# Fitting a minibinder to an aromatic loop on a HAD family hydrolase

A protein loop that displays both a tryptophan and a phenylalanine poses a mixed chemical problem. The rings offer nonpolar surface, but the backbone between them needs hydrogen-bond partners, and the charged residues nearby prefer water or an opposite charge. That was the site facing a 92-residue minibinder on this HAD family hydrolase.

Target sequence: MVSDAVTTAFDPDDVRTLDGAAEAVAAAADRGPVAVLSNCSVPGLVERTLARSDLDADRFDAIVASVDAGWRKPFDAAFEHAADALGVDAASLVHVGDDPRADGGIRTLGGTFVDVSDVPLTELPAYLEAES

Starting binder: NKKEKLIKEILFSYAEGEPEEDFPVSEEIKEDLKEALKNIEKEKFSKEEIKKLHKEFNEERKKNGYPGKPDKSYEELRKGLKQAIRLLLAEQ

In the starting model, binder Y14, A15, Q83, A84 and L87 gathered around target F75, while binder K72 and E76 met target W71. Toward the edges, binder E18 hydrogen-bonded to target S41, and binder K79 and E91 formed salt bridges with target E80 and R101, respectively.

A script chose mutations, and each candidate was compared with the baseline, the best design up to that point. All structures and outcomes here were computed, and none was confirmed by experiment.

## K72R+E76D

The model's output for K72R+E76D was impaired binding. The new arginine stayed against target W71 but hydrogen-bonded to the backbone of target A69 instead of G70. The aspartate, a carbon shorter than glutamate, lost the hydrogen bond to target W71. Insufficient reach was a plausible cause, though the two mutations could not be separated.

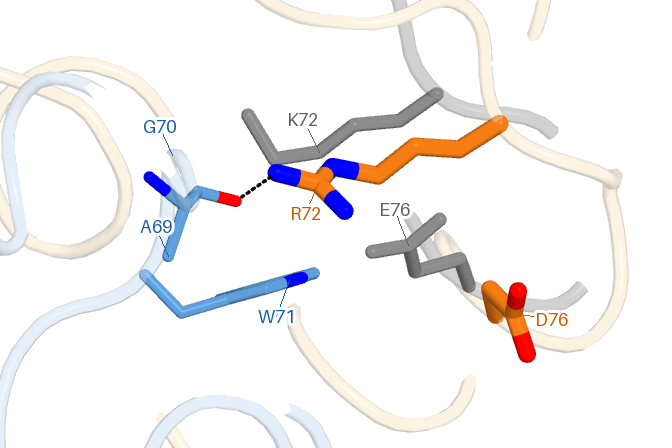
K72R+E76D beside target A69, G70 and W71, with old side chains in gray, new ones in orange and target residues in blue. Throughout, dashed lines are the polar contacts of just the one model drawn; the text follows the consensus of the predictions, so the two can differ.

## G80A

G80A was flagged for a possible large loss of affinity. Binder G80, in helix 4, had only grazed target W71 and F75. The added methyl group pressed against W71, and binder E76 lost both its packing and its hydrogen bond with that ring. Despite new contacts from helix 1, the result suggested that glycine left room the tryptophan needed.

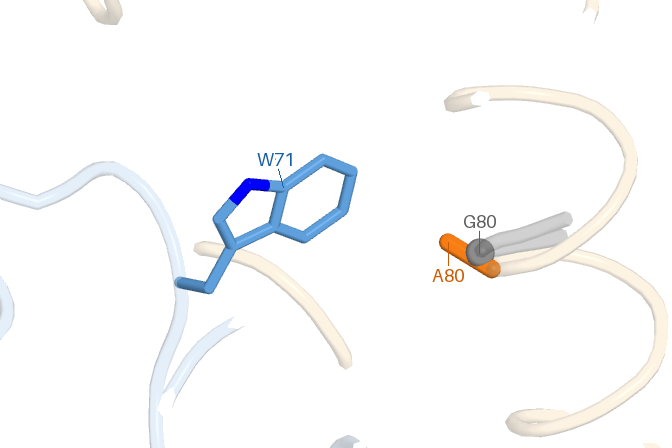
G80A with target W71.

## E21W+E76L

E21W+E76L was classified as strongly affinity-reducing in the prediction. Binder E21's backbone had hydrogen-bonded to target R101, whereas tryptophan found no lasting partner. Leucine at binder position 76 still lay against target W71 but could not accept a hydrogen bond. Either lost polar contact may have mattered.

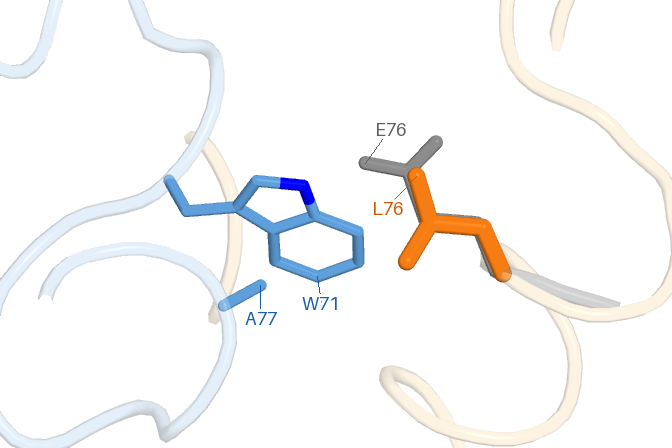
E76L with target W71 and A77.

## E16Q

The E16Q variant's predicted affinity increased. Binder E16, in helix 1, had scarcely reached target G70 and W71. Glutamine nestled against both and hydrogen-bonded to the G70 backbone, while binder K72 left those residues for the backbone of target A69. Unlike glutamate, glutamine can donate a side-chain hydrogen bond to a carbonyl, which probably suited this exposed backbone. E16Q entered the baseline.

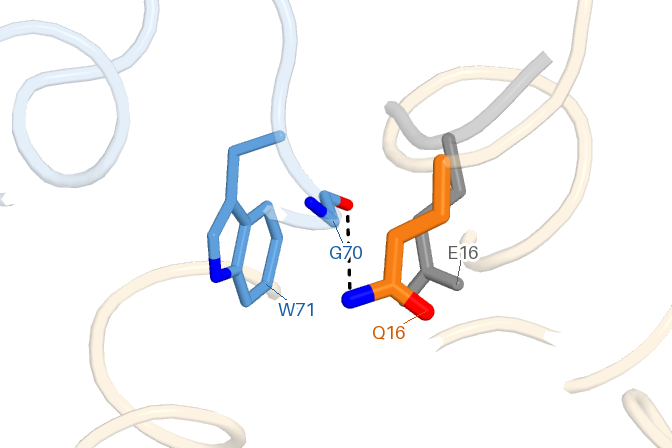
E16Q with target G70 and W71.

## P67A+K79R

For P67A+K79R, the model indicated improved binding. Alanine kept the proline's contact with target P43 but gave up target V67. Binder K79 had only brushed target E80 in the baseline, whereas arginine formed salt bridges with both D76 and E80 on the target. Binder A15 also gained a backbone hydrogen bond with target R72.

Arginine's broad charged group, spanning neighboring acids, offered an appealing explanation, but neither mutation was tested alone. Both were carried forward with E16Q.

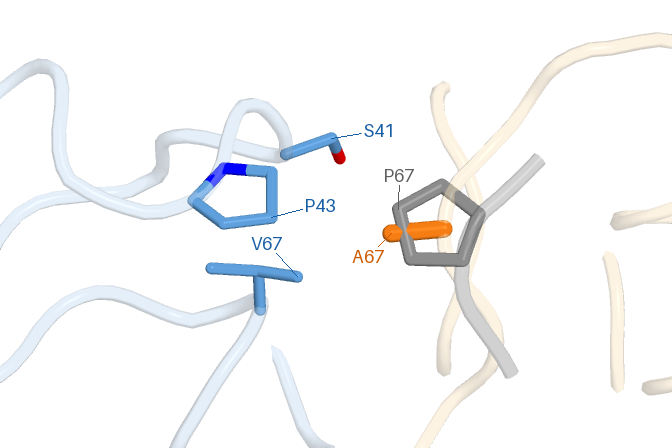
P67A with target S41, P43 and V67.

## A67S+K72Y

A67S+K72Y drew a flag for a possible steep drop in affinity. The more polar serine lost alanine's contact with target P43. Tyrosine leaned on target W71 but gave up lysine's hydrogen bond to the target A69 backbone, and binder Q16 lost contact with W71. The new aromatic contact apparently did not compensate.

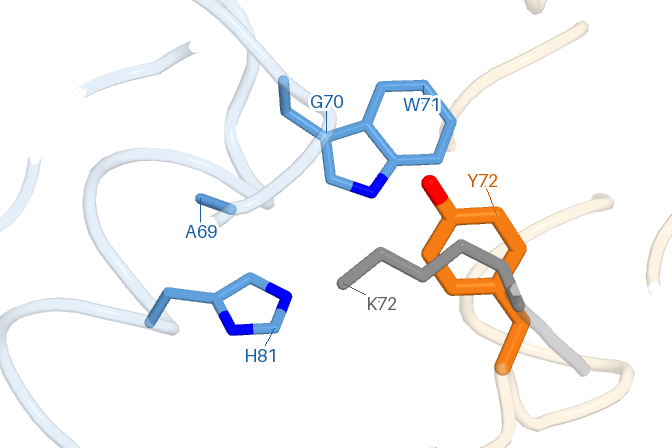
K72Y with target A69, G70, W71 and H81.

## A15M+K69Y

The prediction classed A15M+K69Y as affinity-reducing. Methionine reproduced alanine's contacts with target W71, F75 and the R72 backbone, while tyrosine touched target V67 where lysine had touched G70. Binder Q16 lost its packing on target W71, and binder E76 its hydrogen bond to that ring. The extra bulk may have disturbed these neighbors.

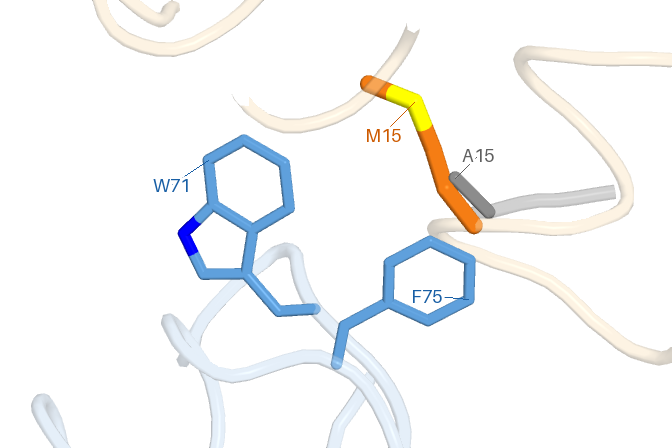
A15M with target W71 and F75.

## K69E

The K69E variant's computed affinity fell sharply. Binder K69 had rested on target G70, which glutamate hardly reached. Binder Q16, E18 and P19 also lost their packing on target W71, S41 and R72, respectively. Reversing the charge near an acidic stretch that includes target D68 may have unsettled the fit, though the contacts did not establish this.

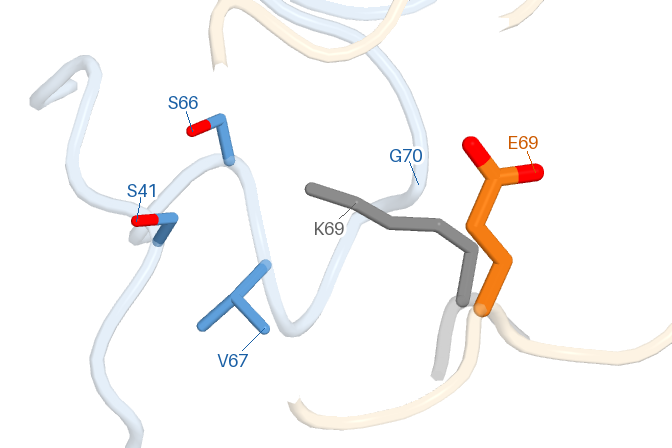
K69E with target S41, S66, V67 and G70.

## A15M+P19Y

Modelling A15M+P19Y gave severely impaired binding. Methionine again kept alanine's partners, but tyrosine abandoned proline's contact with target R72. Binder Q16 and E18 lost their hydrogen bonds to target G70 and S41. Proline restricts the backbone, so replacing it may have loosened this stretch, although methionine could have contributed.

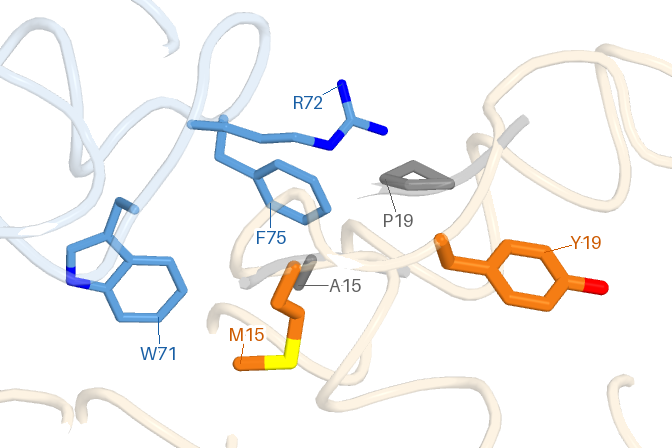
A15M+P19Y with target W71, R72 and F75.

## E76D+L87I

The flag on E76D+L87I was a possible major affinity loss. As before, aspartate fell short of a hydrogen bond with target W71. Isoleucine, which branches closer to the backbone than leucine, held on to target F75 but lost P74. These chemically conservative mutations suggested that length or shape mattered in at least one place.

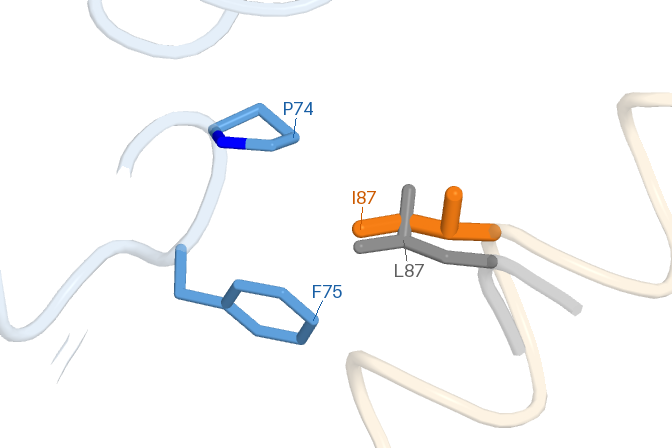
L87I with target P74 and F75.

## L77N+L87S

L77N+L87S fell into the strongly affinity-reducing class of predictions. Binder L77 had lain against target W71, and binder L87 against target P74 and F75. The candidate could not be placed reliably on the target, so its contacts were unknown. Making both leucines polar plausibly removed cover from the rings or destabilized helix 4.

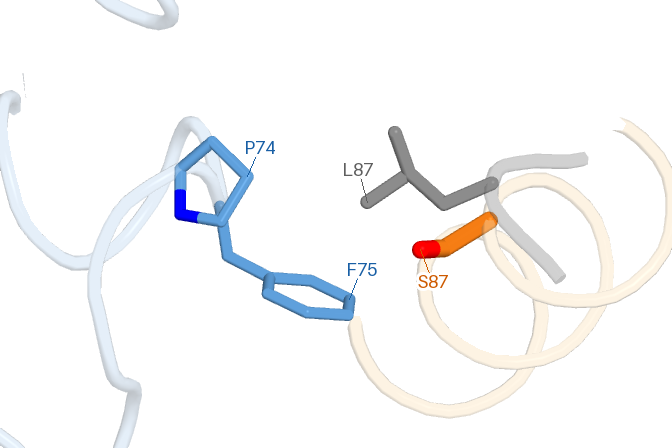
L87S, overlaid on the baseline's pose, with target P74 and F75.

## Q16F+G80A

Expected affinity decreased greatly for the Q16F+G80A variant. Phenylalanine lost the hydrogen bond to target G70 and only skimmed G70 and W71. Alanine again met target W71, and binder E76 again lost its hydrogen bond there, echoing the apparent crowding with G80A alone.

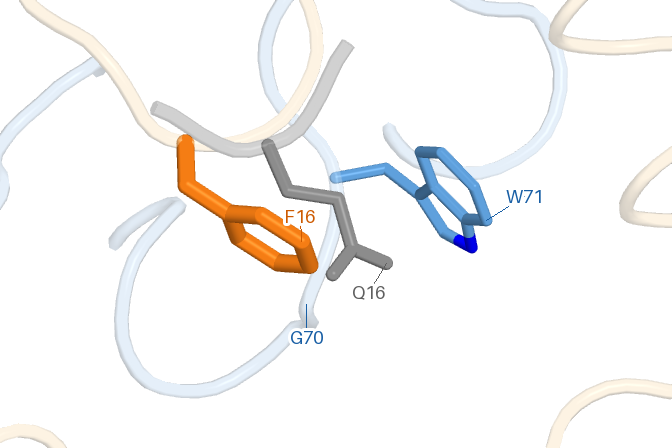
Q16F with target G70 and W71.

## A15M+Q16L

The model returned weaker binding for A15M+Q16L. Leucine kept contact with target W71 but could not replace glutamine's hydrogen bond to G70. Methionine still touched both target rings, yet its backbone bond with target R72 disappeared, and binder E76 came away from target W71. Nonpolar contact seemed a poor substitute for these polar links.

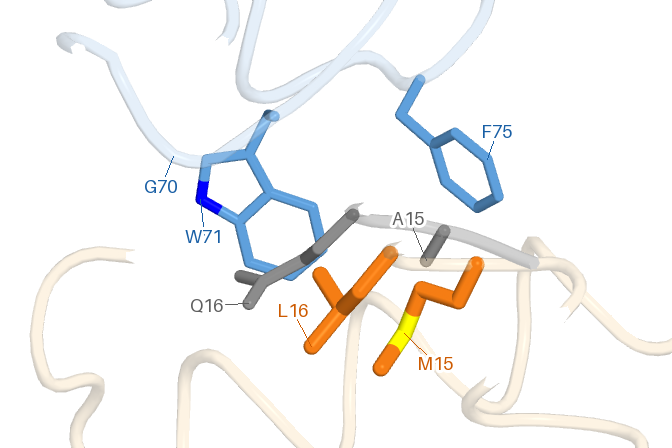
A15M+Q16L with target G70, W71 and F75.

## Q16F

On its own, Q16F was flagged as a possible large affinity loss. The ring lay on target G70, but the hydrogen bond and the contact with target W71 were gone. With no other contacts changing, this pointed to the value of glutamine's amide and its fit.

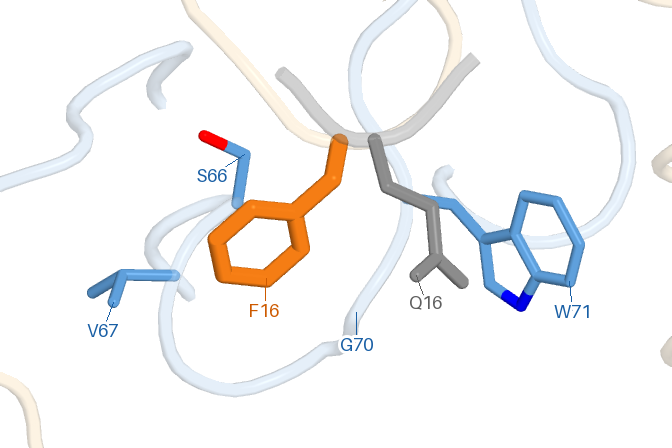
Q16F with target S66, V67, G70 and W71.

## E18L+R79K

The computed classification for E18L+R79K was strongly affinity-reducing. Leucine lost glutamate's hydrogen bond and packing with target S41 and only grazed target R72. Lysine kept the salt bridge to target E80 but not D76. The result was consistent with a preference for arginine, though the simultaneous loss at target S41 prevented a clean test.

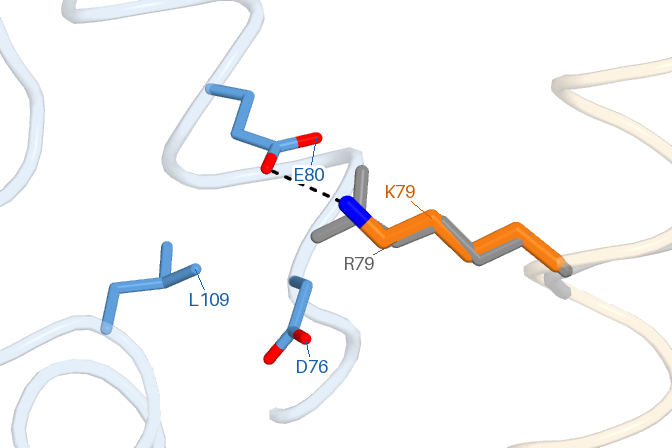
R79K with target D76, E80 and L109.

## P19W+K69S

The P19W+K69S variant's predicted affinity decreased. Tryptophan, like tyrosine earlier, lost proline's contact with target R72, and the short serine made only glancing contact with target V67 and G70. Binder Q16 again lost its hydrogen bond to target G70, hinting that its position depended on the surrounding loops.

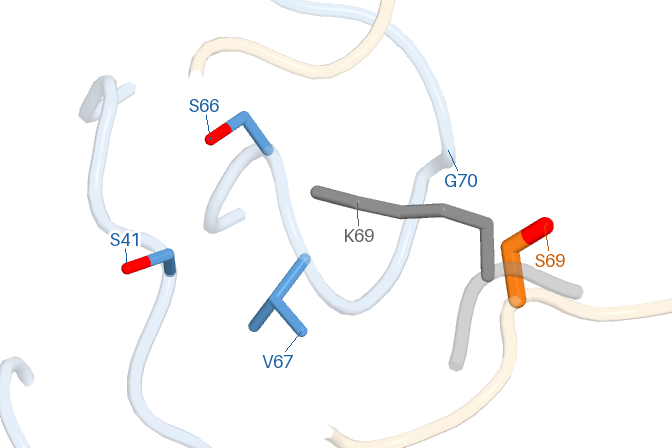
K69S with target S41, S66, V67 and G70.

## Q16A

Model output for Q16A showed greatly impaired binding. Alanine could not hydrogen-bond through its side chain and barely reached the target loop. Binder P19, A67 and P70 also lost their packing contacts. Since both small and large nonpolar replacements fared poorly, glutamine's combination of reach and hydrogen bonding was the likely advantage.

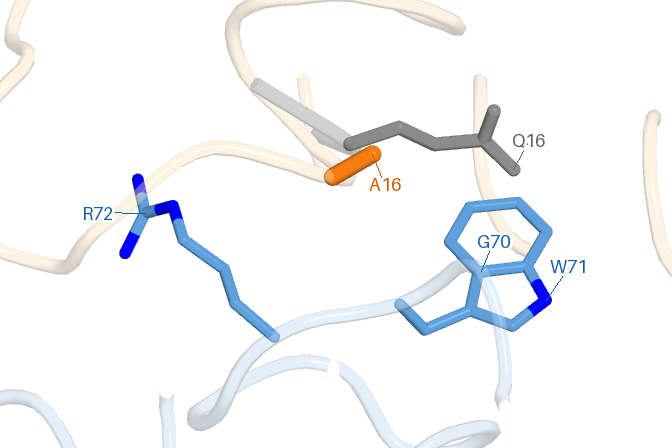
Q16A with target G70, W71 and R72.

## K5Y+Q83A

K5Y+Q83A raised a flag for a possible severe affinity loss. Binder K5 had made no persistent target contact, while binder Q83 had packed against target F75 and D76 and hydrogen-bonded to D76's backbone and side chain. No trustworthy binding arrangement emerged for this candidate. Losing Q83 was the likelier cause, but an effect of K5Y on the fold could not be excluded.

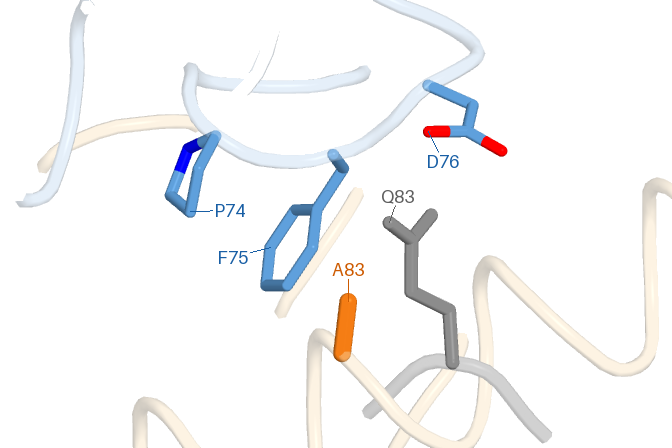
Q83A with target P74, F75 and D76.

## E16Q+P67A+K79R

The best design overall carried E16Q+P67A+K79R. Its predicted binding was far better than that of the starting binder, and its interface was modelled with confidence.

Final binder: NKKEKLIKEILFSYAQGEPEEDFPVSEEIKEDLKEALKNIEKEKFSKEEIKKLHKEFNEERKKNGYAGKPDKSYEELRRGLKQAIRLLLAEQ

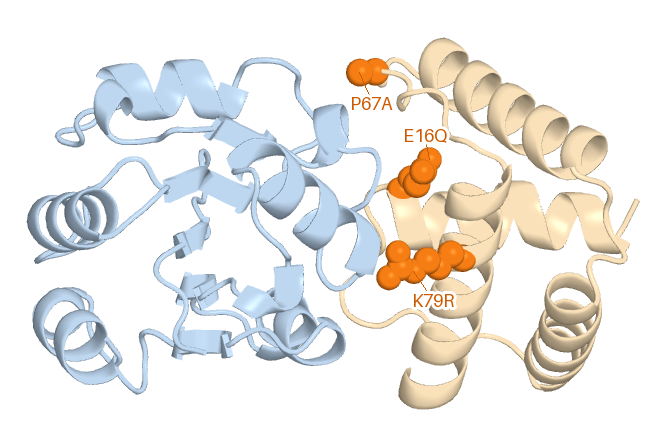
The final complex, with the target in pale blue, the binder in pale orange and side chains that differ from the start as orange spheres.

## What this target wants from a binder

The predictions favored close cover of the target's two rings. Binder Y14, A15, A84 and L87 supplied nonpolar surface for target F75, while binder A15 and L77 lay against target W71. Glycine was preferred at binder position 80, where even a methyl group appeared to crowd the tryptophan.

Around that core, they favored polar side chains with enough reach. The clearest case was glutamine at binder position 16, facing the target G70 backbone. Paired mutations gave less direct support for binder E76 at target W71, binder Q83 at target D76, binder E18 at target S41, and binder R79 across target D76 and E80. In the loops, lysine was preferred to glutamate at binder position 69, and no candidate that replaced binder P19 or K72 improved on the baseline.

The patterns to avoid, according to these predictions, were trading hydrogen bonds for nonpolar bulk, shortening side chains that reached polar partners, filling the space beside target W71, and making the ring-covering leucines polar.